The binder covered a mostly loop-built surface of a potassium channel tetramerisation-type BTB domain-containing protein from Strongyloidea. The patch ran from a polar helix end, across a stretch rich in isoleucine and proline, to a turn bearing an aspartate. All structures and binding effects described here were computed; none was measured.

Target sequence: MSHAERRNFEILDEVWRSGGSECFQIIPPGGIGPDGEPMFLRLNIGGQQYMLLVDALLRAEPSGFLAKFVQLTHTARLKVADAYLPAEGSYFFQRSPLAFDAIFQYYATGVIHRPSEVCPAAFLSELDFWLISYQHVGSCCADIVPQKREEEKKKKRWTIQRLTS

Starting binder, a 63-residue helical miniprotein: MLEKAKWLFEQIEEKISGLFTEEDKKEFKELRRELEKADESNAQEIYKKLFDFQESVQERAMQ

Predicted starting complex, target first:
Amino acid sequence: MSHAERRNFEILDEVWRSGGSECFQIIPPGGIGPDGEPMFLRLNIGGQQYMLLVDALLRAEPSGFLAKFVQLTHTARLKVADAYLPAEGSYFFQRSPLAFDAIFQYYATGVIHRPSEVCPAAFLSELDFWLISYQHVGSCCADIVPQKREEEKKKKRWTIQRLTS
Amino acid sequence: MLEKAKWLFEQIEEKISGLFTEEDKKEFKELRRELEKADESNAQEIYKKLFDFQESVQERAMQ
């Protein structure tokens, strides 16, 4: 992961681990706002505007980056996002909108499809950034999911066990 | 709607009451009384008041 990718995640993780109650918005069940309307999260990803239902973020990927991000108060979100765009009312992240289109579709459909313009390694890196599980990658795209990582983990465990025994 | 307002009141008390000023404590007691008298005809209004109350408390605490 790039240094910038670790920065957003590290700040989010720090807020979640050690932030006080002033950092966490209470989100009612179903994501219903003060006027009885659905709550939305407004994002700008690399210049492209998105508007996501808060309820969908929390249901589809509860451990995901955006599910954790949306539970922060505005002031706490400012620490995590790359910028805030007041005219749009949106939080800016300098990430790929091509990859994020697929992630936006995932929140709507429940299935991840890799866009042809984004190579497998780059797309998986974006899923990692957004903390999205690979298990929802559609069968048509399933060959991008790395089995190699599991093999490397097994090899490392076996090596460590041999050295320590 | 009334159930959502009651839920929100309980969450505010549990999670952010440690941030309350003396004015916040007074306002929260008033909201409790309004909620106890509420029915579905005014539940949405009380829900909005609770939502706005939590935002005000947390915004002040972040300053």

From the binder's first helix, Trp7 lay along target residues Ile26 to Pro29, while Leu8 and Gln11 met Ile26. From its third helix, Gln44, Tyr47, Lys48 and Phe51 surrounded the target's Pro34 turn, and Gln58 and Met62 reached the region around Glu22. Each candidate was made from, and compared with, the best design so far, called the incumbent.

## Candidate 1: position 51

With F51W, predicted affinity fell. The binder's Phe51 had rested against target Pro28, Pro34 and Met39, whereas tryptophan kept the prolines but lost Met39. Binder Ile16 and Gln58 also lost contact with target Ser21, and Lys48 with Pro34. The larger ring may have unsettled the fit in this background, and the starting design remained the incumbent.

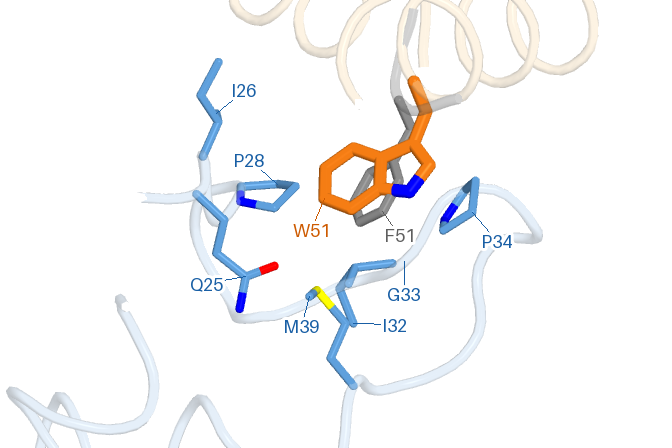
F51W near target Pro28, Pro34 and Met39, with the old side chain gray, the new one orange and target residues blue. Only one of the repeated predictions is pictured each time, with dashes for its possible hydrogen bonds; the text counts only contacts that most of the models share.

## Candidate 2: positions 19, 44, 47 and 48

The combination of L19M, Q44P, Y47F and K48L was predicted to bind far more weakly and was dropped. No reliable arrangement of the complex emerged. The mutations removed the binder groups that had hydrogen-bonded to the target backbone at Pro34 (Gln44) and Ile32 (Tyr47), along with the Lys48 salt bridge to Asp35. Stripping these polar anchors plausibly did the damage, though the proline could also have disturbed the third helix.

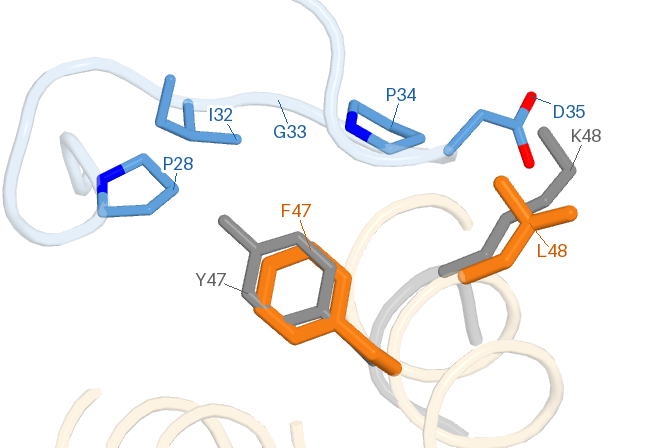
Y47F and K48L beside target Pro28, Ile32, Pro34 and Asp35.

## Candidate 3: position 58

Q58L raised predicted affinity and became the incumbent. The binder's glutamine had hydrogen-bonded to the backbone of target Ser21 and Phe24. Leucine gave up those bonds, stayed against Glu22 and Thr73, and added Gln25. Elsewhere, binder Lys15 traded its bond to Ser21 for contact with Ile26, and Phe51 gained Gly33. The carbon portions of polar target residues can form a good seat for leucine, which may also cost less to bury than an amide.

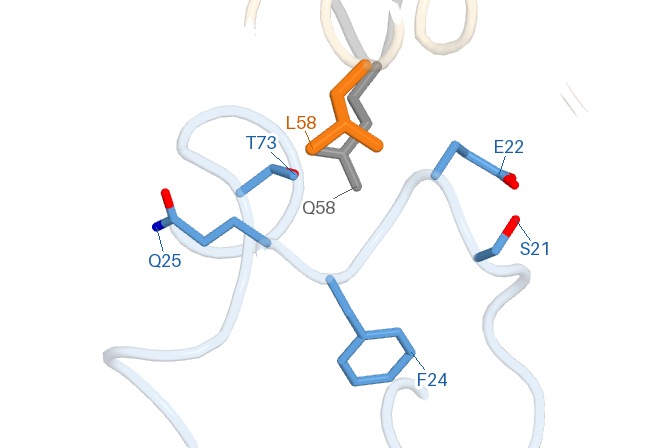
Q58L among target Ser21, Glu22, Phe24, Gln25 and Thr73.

## Candidate 4: position 48

Predicted affinity fell steeply with K48Y, which was discarded. The binder's lysine had lain against target Pro34 and paired with Asp35, but the tyrosine variant could not be placed with confidence. This lone mutation showed that the position mattered. Lost charge pairing was the likely reason, although the ring's bulk may have contributed.

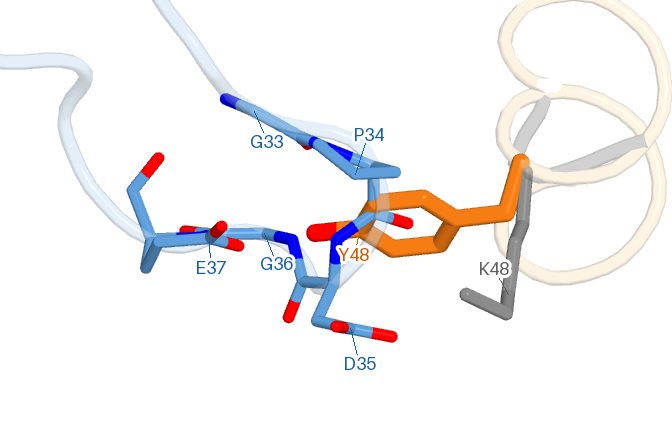
K48Y, overlaid on the incumbent's pose, near target Pro34 and Asp35.

## Candidate 5: positions 4, 33, 51 and 62

Carrying K4N, R33K, F51W and M62A, this candidate was predicted to bind more tightly, and all four mutations went forward. Binder position 4 only grazed the target, and position 33, on the second helix, lay away from it. Trp51 now reached target Met39 as well as Pro28 and Pro34. Ala62 kept Thr75 but released Glu22, which binder Ala61 picked up, and Gln54 gained a hydrogen bond to target Gln25.

No single mutation could be credited. Since F51W had lowered predicted affinity in the starting design, its effect may have depended on Leu58 or the shorter residue at 62, or the other mutations may have outweighed it.

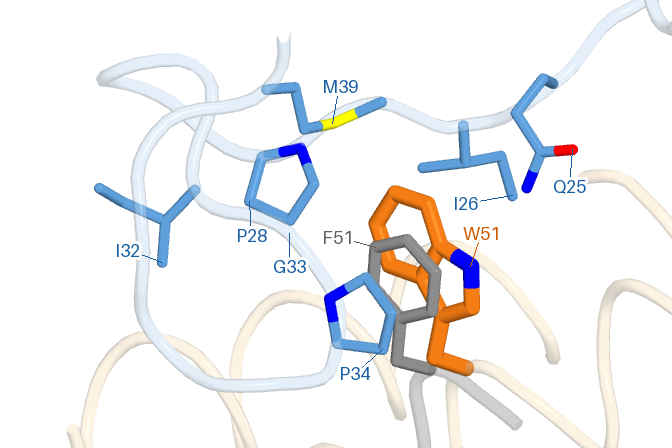
F51W beside target Pro28, Gly33, Pro34 and Met39.

## Candidate 6: positions 33, 51, 58 and 62

K33R, W51F, L58Q and A62M together lowered predicted affinity sharply and were rejected. They restored the starting sequence except for Asn4. Binder Gln58 regained its backbone bonds to target Ser21 and Phe24, but Phe51 missed Pro28, Lys15 left Ile26, and Gln54 lost both Gln25 and Ile26. The result suggested that Asn4 alone could not sustain the earlier gains, and that contact around Ile26 was worth more than bonds to Ser21.

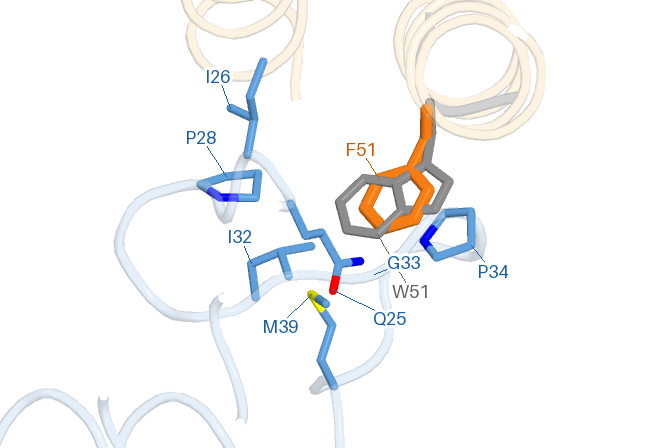
W51F near target Ile26, Pro28, Pro34 and Met39.

## Candidate 7: positions 4, 8, 47 and 58

A large fall in predicted affinity followed N4R, L8S, Y47H and L58M, so the incumbent stood. The binding geometry was too uncertain to read. Serine removed the binder's hydrophobic cover at position 8 for target Ile26, histidine was probably too short to reproduce the Tyr47 bond to Ile32, and methionine replaced the branched Leu58. Their shares of the loss could not be separated.

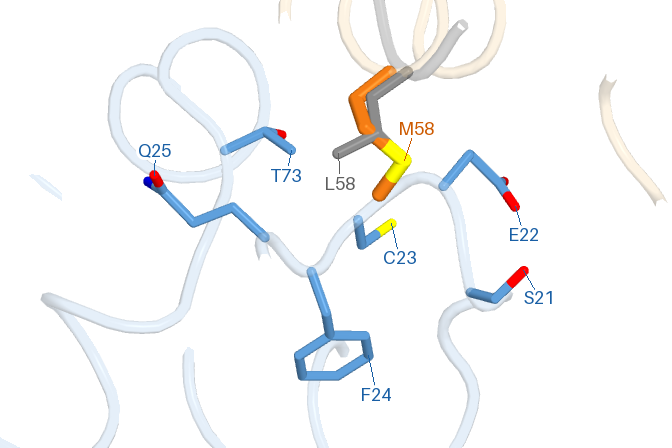
L58M near target Glu22, Gln25 and Thr73.

## Candidate 8: position 52

D52Y left predicted affinity about level and was not kept. The binder's aspartate had made no lasting contact, while tyrosine reached target Pro34. Meanwhile, the hydrogen bond from binder Gln54 to target Gln25 disappeared. The two changes may have cancelled, or an already well-covered proline had little more to offer.

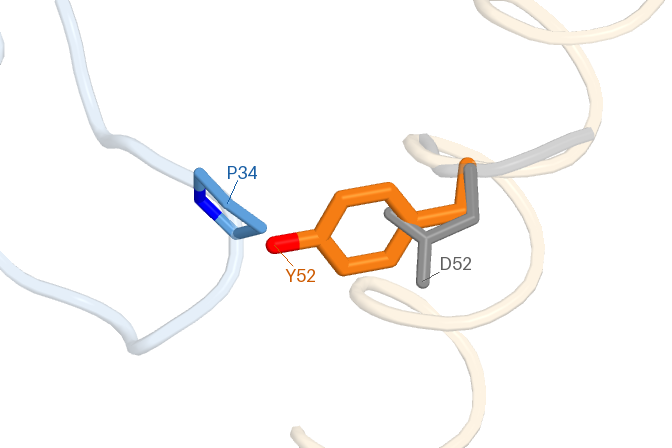
D52Y beside target Pro34.

## Candidate 9: position 55

With E55D, predicted binding was essentially unchanged, and the incumbent stayed. Binder Glu55 had only brushed target Gln25. The shorter aspartate hydrogen-bonded to it, but binder Gln54 ceased to, so Gln25 seemed simply to have exchanged partners. A new contact between binder Leu8 and target Pro28 brought no evident net benefit.

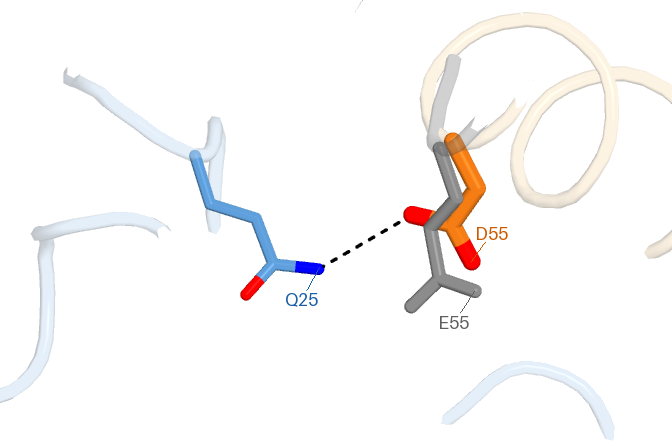
E55D beside target Gln25.

## Candidate 10: positions 7, 19 and 44

The candidate with W7K, L19R and Q44K was predicted to bind much more weakly and was set aside. Where the binder's Trp7 had spanned target Ile26 to Pro29, lysine met only Pro29. Lys44 stayed near Asp35 without the glutamine's bond to the Pro34 backbone, and Leu58 lost Thr73. Arg19 gained a hydrogen bond to Ser21 and a salt bridge with Glu22, but these apparently could not offset the losses, of which the broad aromatic cover was probably the greatest.

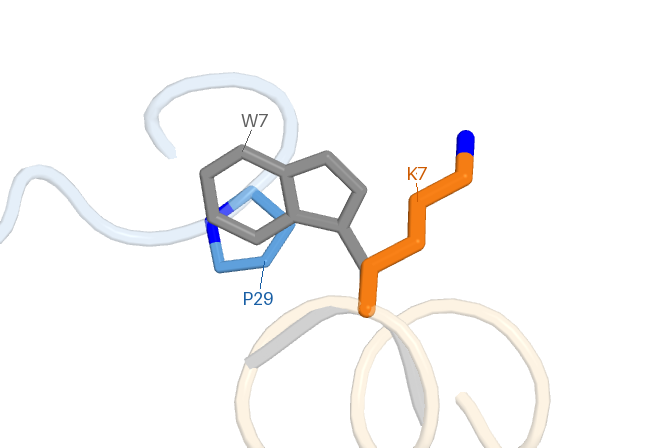
W7K near target Pro29, with the old binder overlaid on the new pose.

## Candidate 11: positions 8, 15, 19 and 55

Under L8V, K15R, L19Y and E55P, predicted affinity fell a long way, and none was retained. Binder Val8 met target Pro28 instead of Ile26, and Arg15 only skimmed Ile26, although Ile12 now reached it. Tyr19 hydrogen-bonded to Ser21 and Glu22, yet the Lys48–Asp35 salt bridge and the Gln54–Gln25 bond were lost. Pro55 may have distorted the third helix, which carried the binder's side of both.

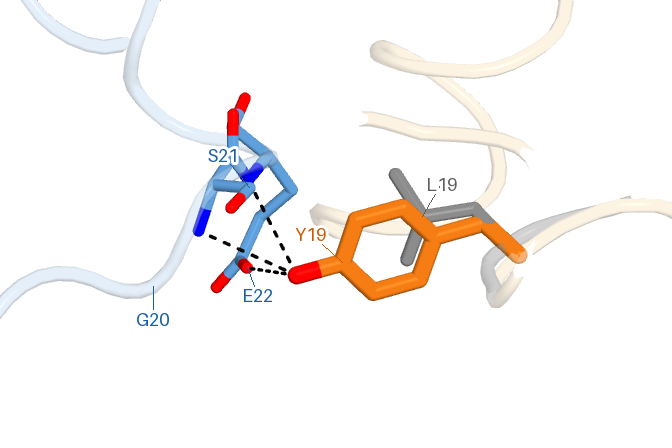
L19Y beside target Gly20, Ser21 and Glu22.

## Candidate 12: positions 8, 47, 58 and 61

L8P, Y47S, L58I and A61E also gave far weaker predicted binding, leaving the incumbent in place. The binder shifted, with its Ile12 now meeting target Trp16, Phe24 and Gln71. Binder positions 8, 11 and 15 left Ile26, Ser47 lost Pro34 and the bond to the Ile32 backbone, and Ile58 and Glu61 lost touch with the target. A proline in the first helix, a missing aromatic ring and a negative charge near target Glu22 were all plausible causes.

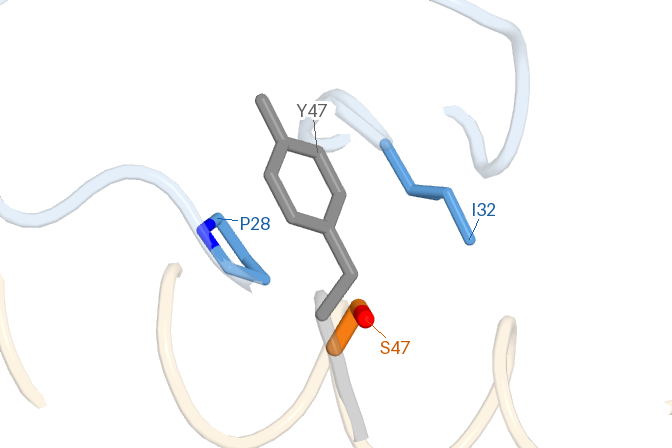
Y47S near target Pro28 and Ile32, with the old binder overlaid on the new pose.

## Candidate 13: positions 29, 46, 52 and 56

K29E, I46V, D52Y and S56A made no appreciable difference to predicted affinity and were not adopted. Binder positions 29, 46 and 56 stayed clear of the target. Tyr52 again met target Pro34 while binder Gln54 lost its bond to Gln25, just as with D52Y alone, so the other mutations appeared jointly neutral.

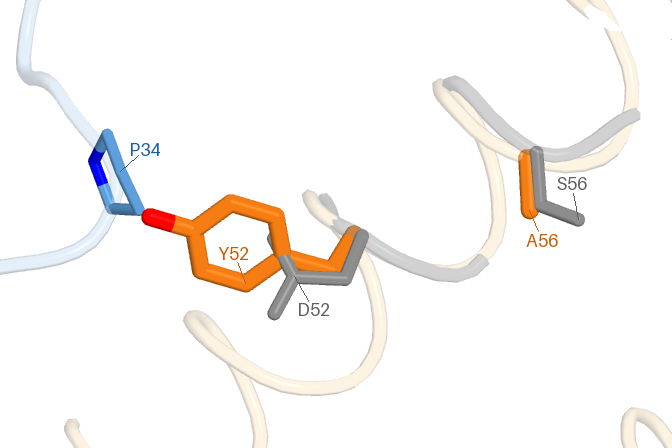
D52Y and S56A, shown with target Pro34.

## Candidate 14: positions 44, 47, 51 and 62

Combining Q44E, Y47I, W51V and A62S cut predicted affinity heavily, and the candidate was dropped. No dependable pose was found. Smaller branched side chains had replaced both binder rings facing target Pro28 and Pro34, probably leaving those prolines poorly covered. Glu44 could not donate the former hydrogen bond to Pro34 and may have repelled Asp35.

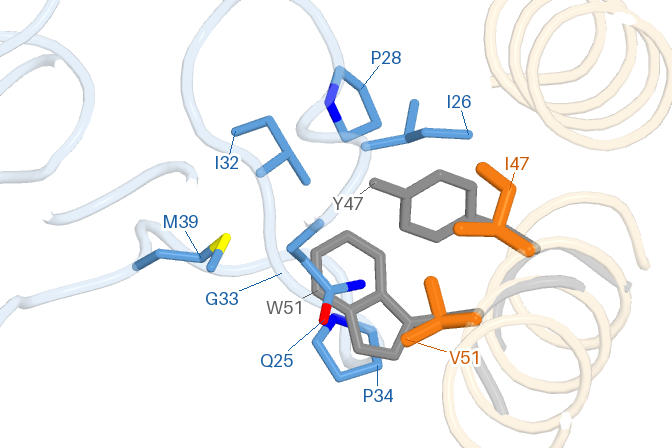
W51V and Y47I, overlaid on the incumbent's pose, near target Pro28, Ile32, Pro34 and Met39.

## Candidate 15: positions 7, 16, 47 and 54

With W7R, I16T, Y47F and Q54Y, the binder was predicted to bind far more weakly, so the incumbent held. Its placement was uncertain. The mutations removed the Trp7 ring from target Ile26 to Pro29, the Tyr47 hydroxyl from Ile32, and the Gln54 amide that had bonded to Gln25 and the Ile26 backbone. Any of these could have mattered, while binder Ile16 had been marginal to the interface.

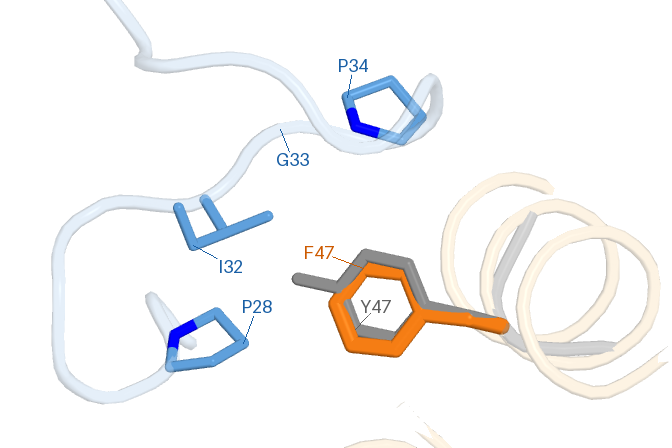
Y47F, overlaid on the incumbent's pose, near target Pro28, Ile32 and Pro34.

## Candidate 16: positions 10, 45 and 50

Predicted affinity rose with E10D, E45A and L50I, and this candidate became the incumbent. None of these binder positions held a steady contact with the target before or after, so contacts did not explain the gain. An indirect effect on helix packing or charge was possible.

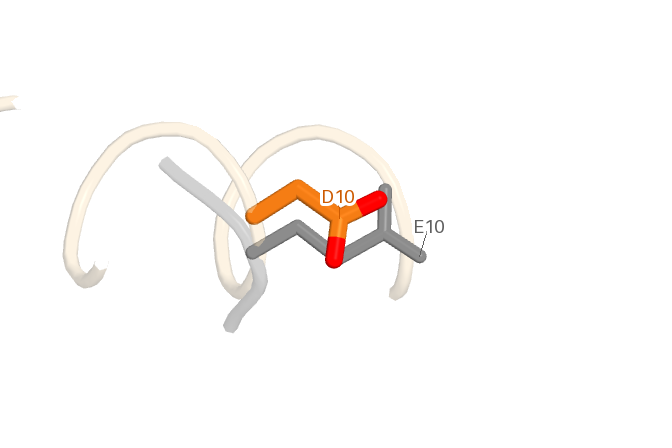
E10D, with no target residue close enough to be drawn.

## The resulting design

Candidate 16 was the best overall, with a confidently modelled interface and much higher predicted affinity than the start. It carried K4N, E10D, R33K, E45A, L50I, F51W, Q58L and M62A.

Final sequence: MLENAKWLFDQIEEKISGLFTEEDKKEFKELRKELEKADESNAQAIYKKIWDFQESVLERAAQ

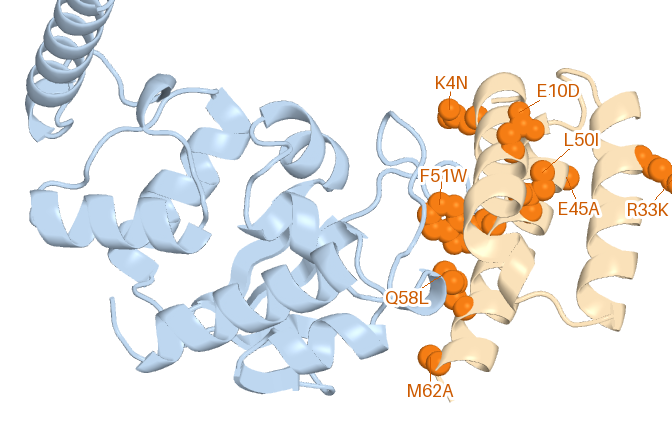
The final complex, with the target pale blue, the binder pale orange and side chains that differ from the start as orange spheres.

## What the predictions favored

The predictions favored broad, nonpolar cover for target Ile26, Pro28 and Pro34, supplied by binder Trp7, Leu8, Tyr47 and an aromatic ring at 51. Every candidate that replaced Trp7, Leu8 or Tyr47 lost heavily, though always with other mutations present. Tryptophan at 51 succeeded only in company.

Around that core, the favored binder had hydrogen-bond donors for the target backbone: Gln44 for Pro34, Tyr47 for Ile32 and Gln54 for Ile26. The clearest single-mutation evidence supported Lys48 opposite target Asp35, and leucine over glutamine at 58, against Glu22, Gln25 and Thr73. Alanine at 61 and 62 fitted beside it, while positions 52 and 55 tolerated the changes tried.

The predictions argued against charged or small replacements for the aromatic residues, prolines in the contacting helices, and giving up central contacts for extra polar bonds at target Ser21 and Glu22.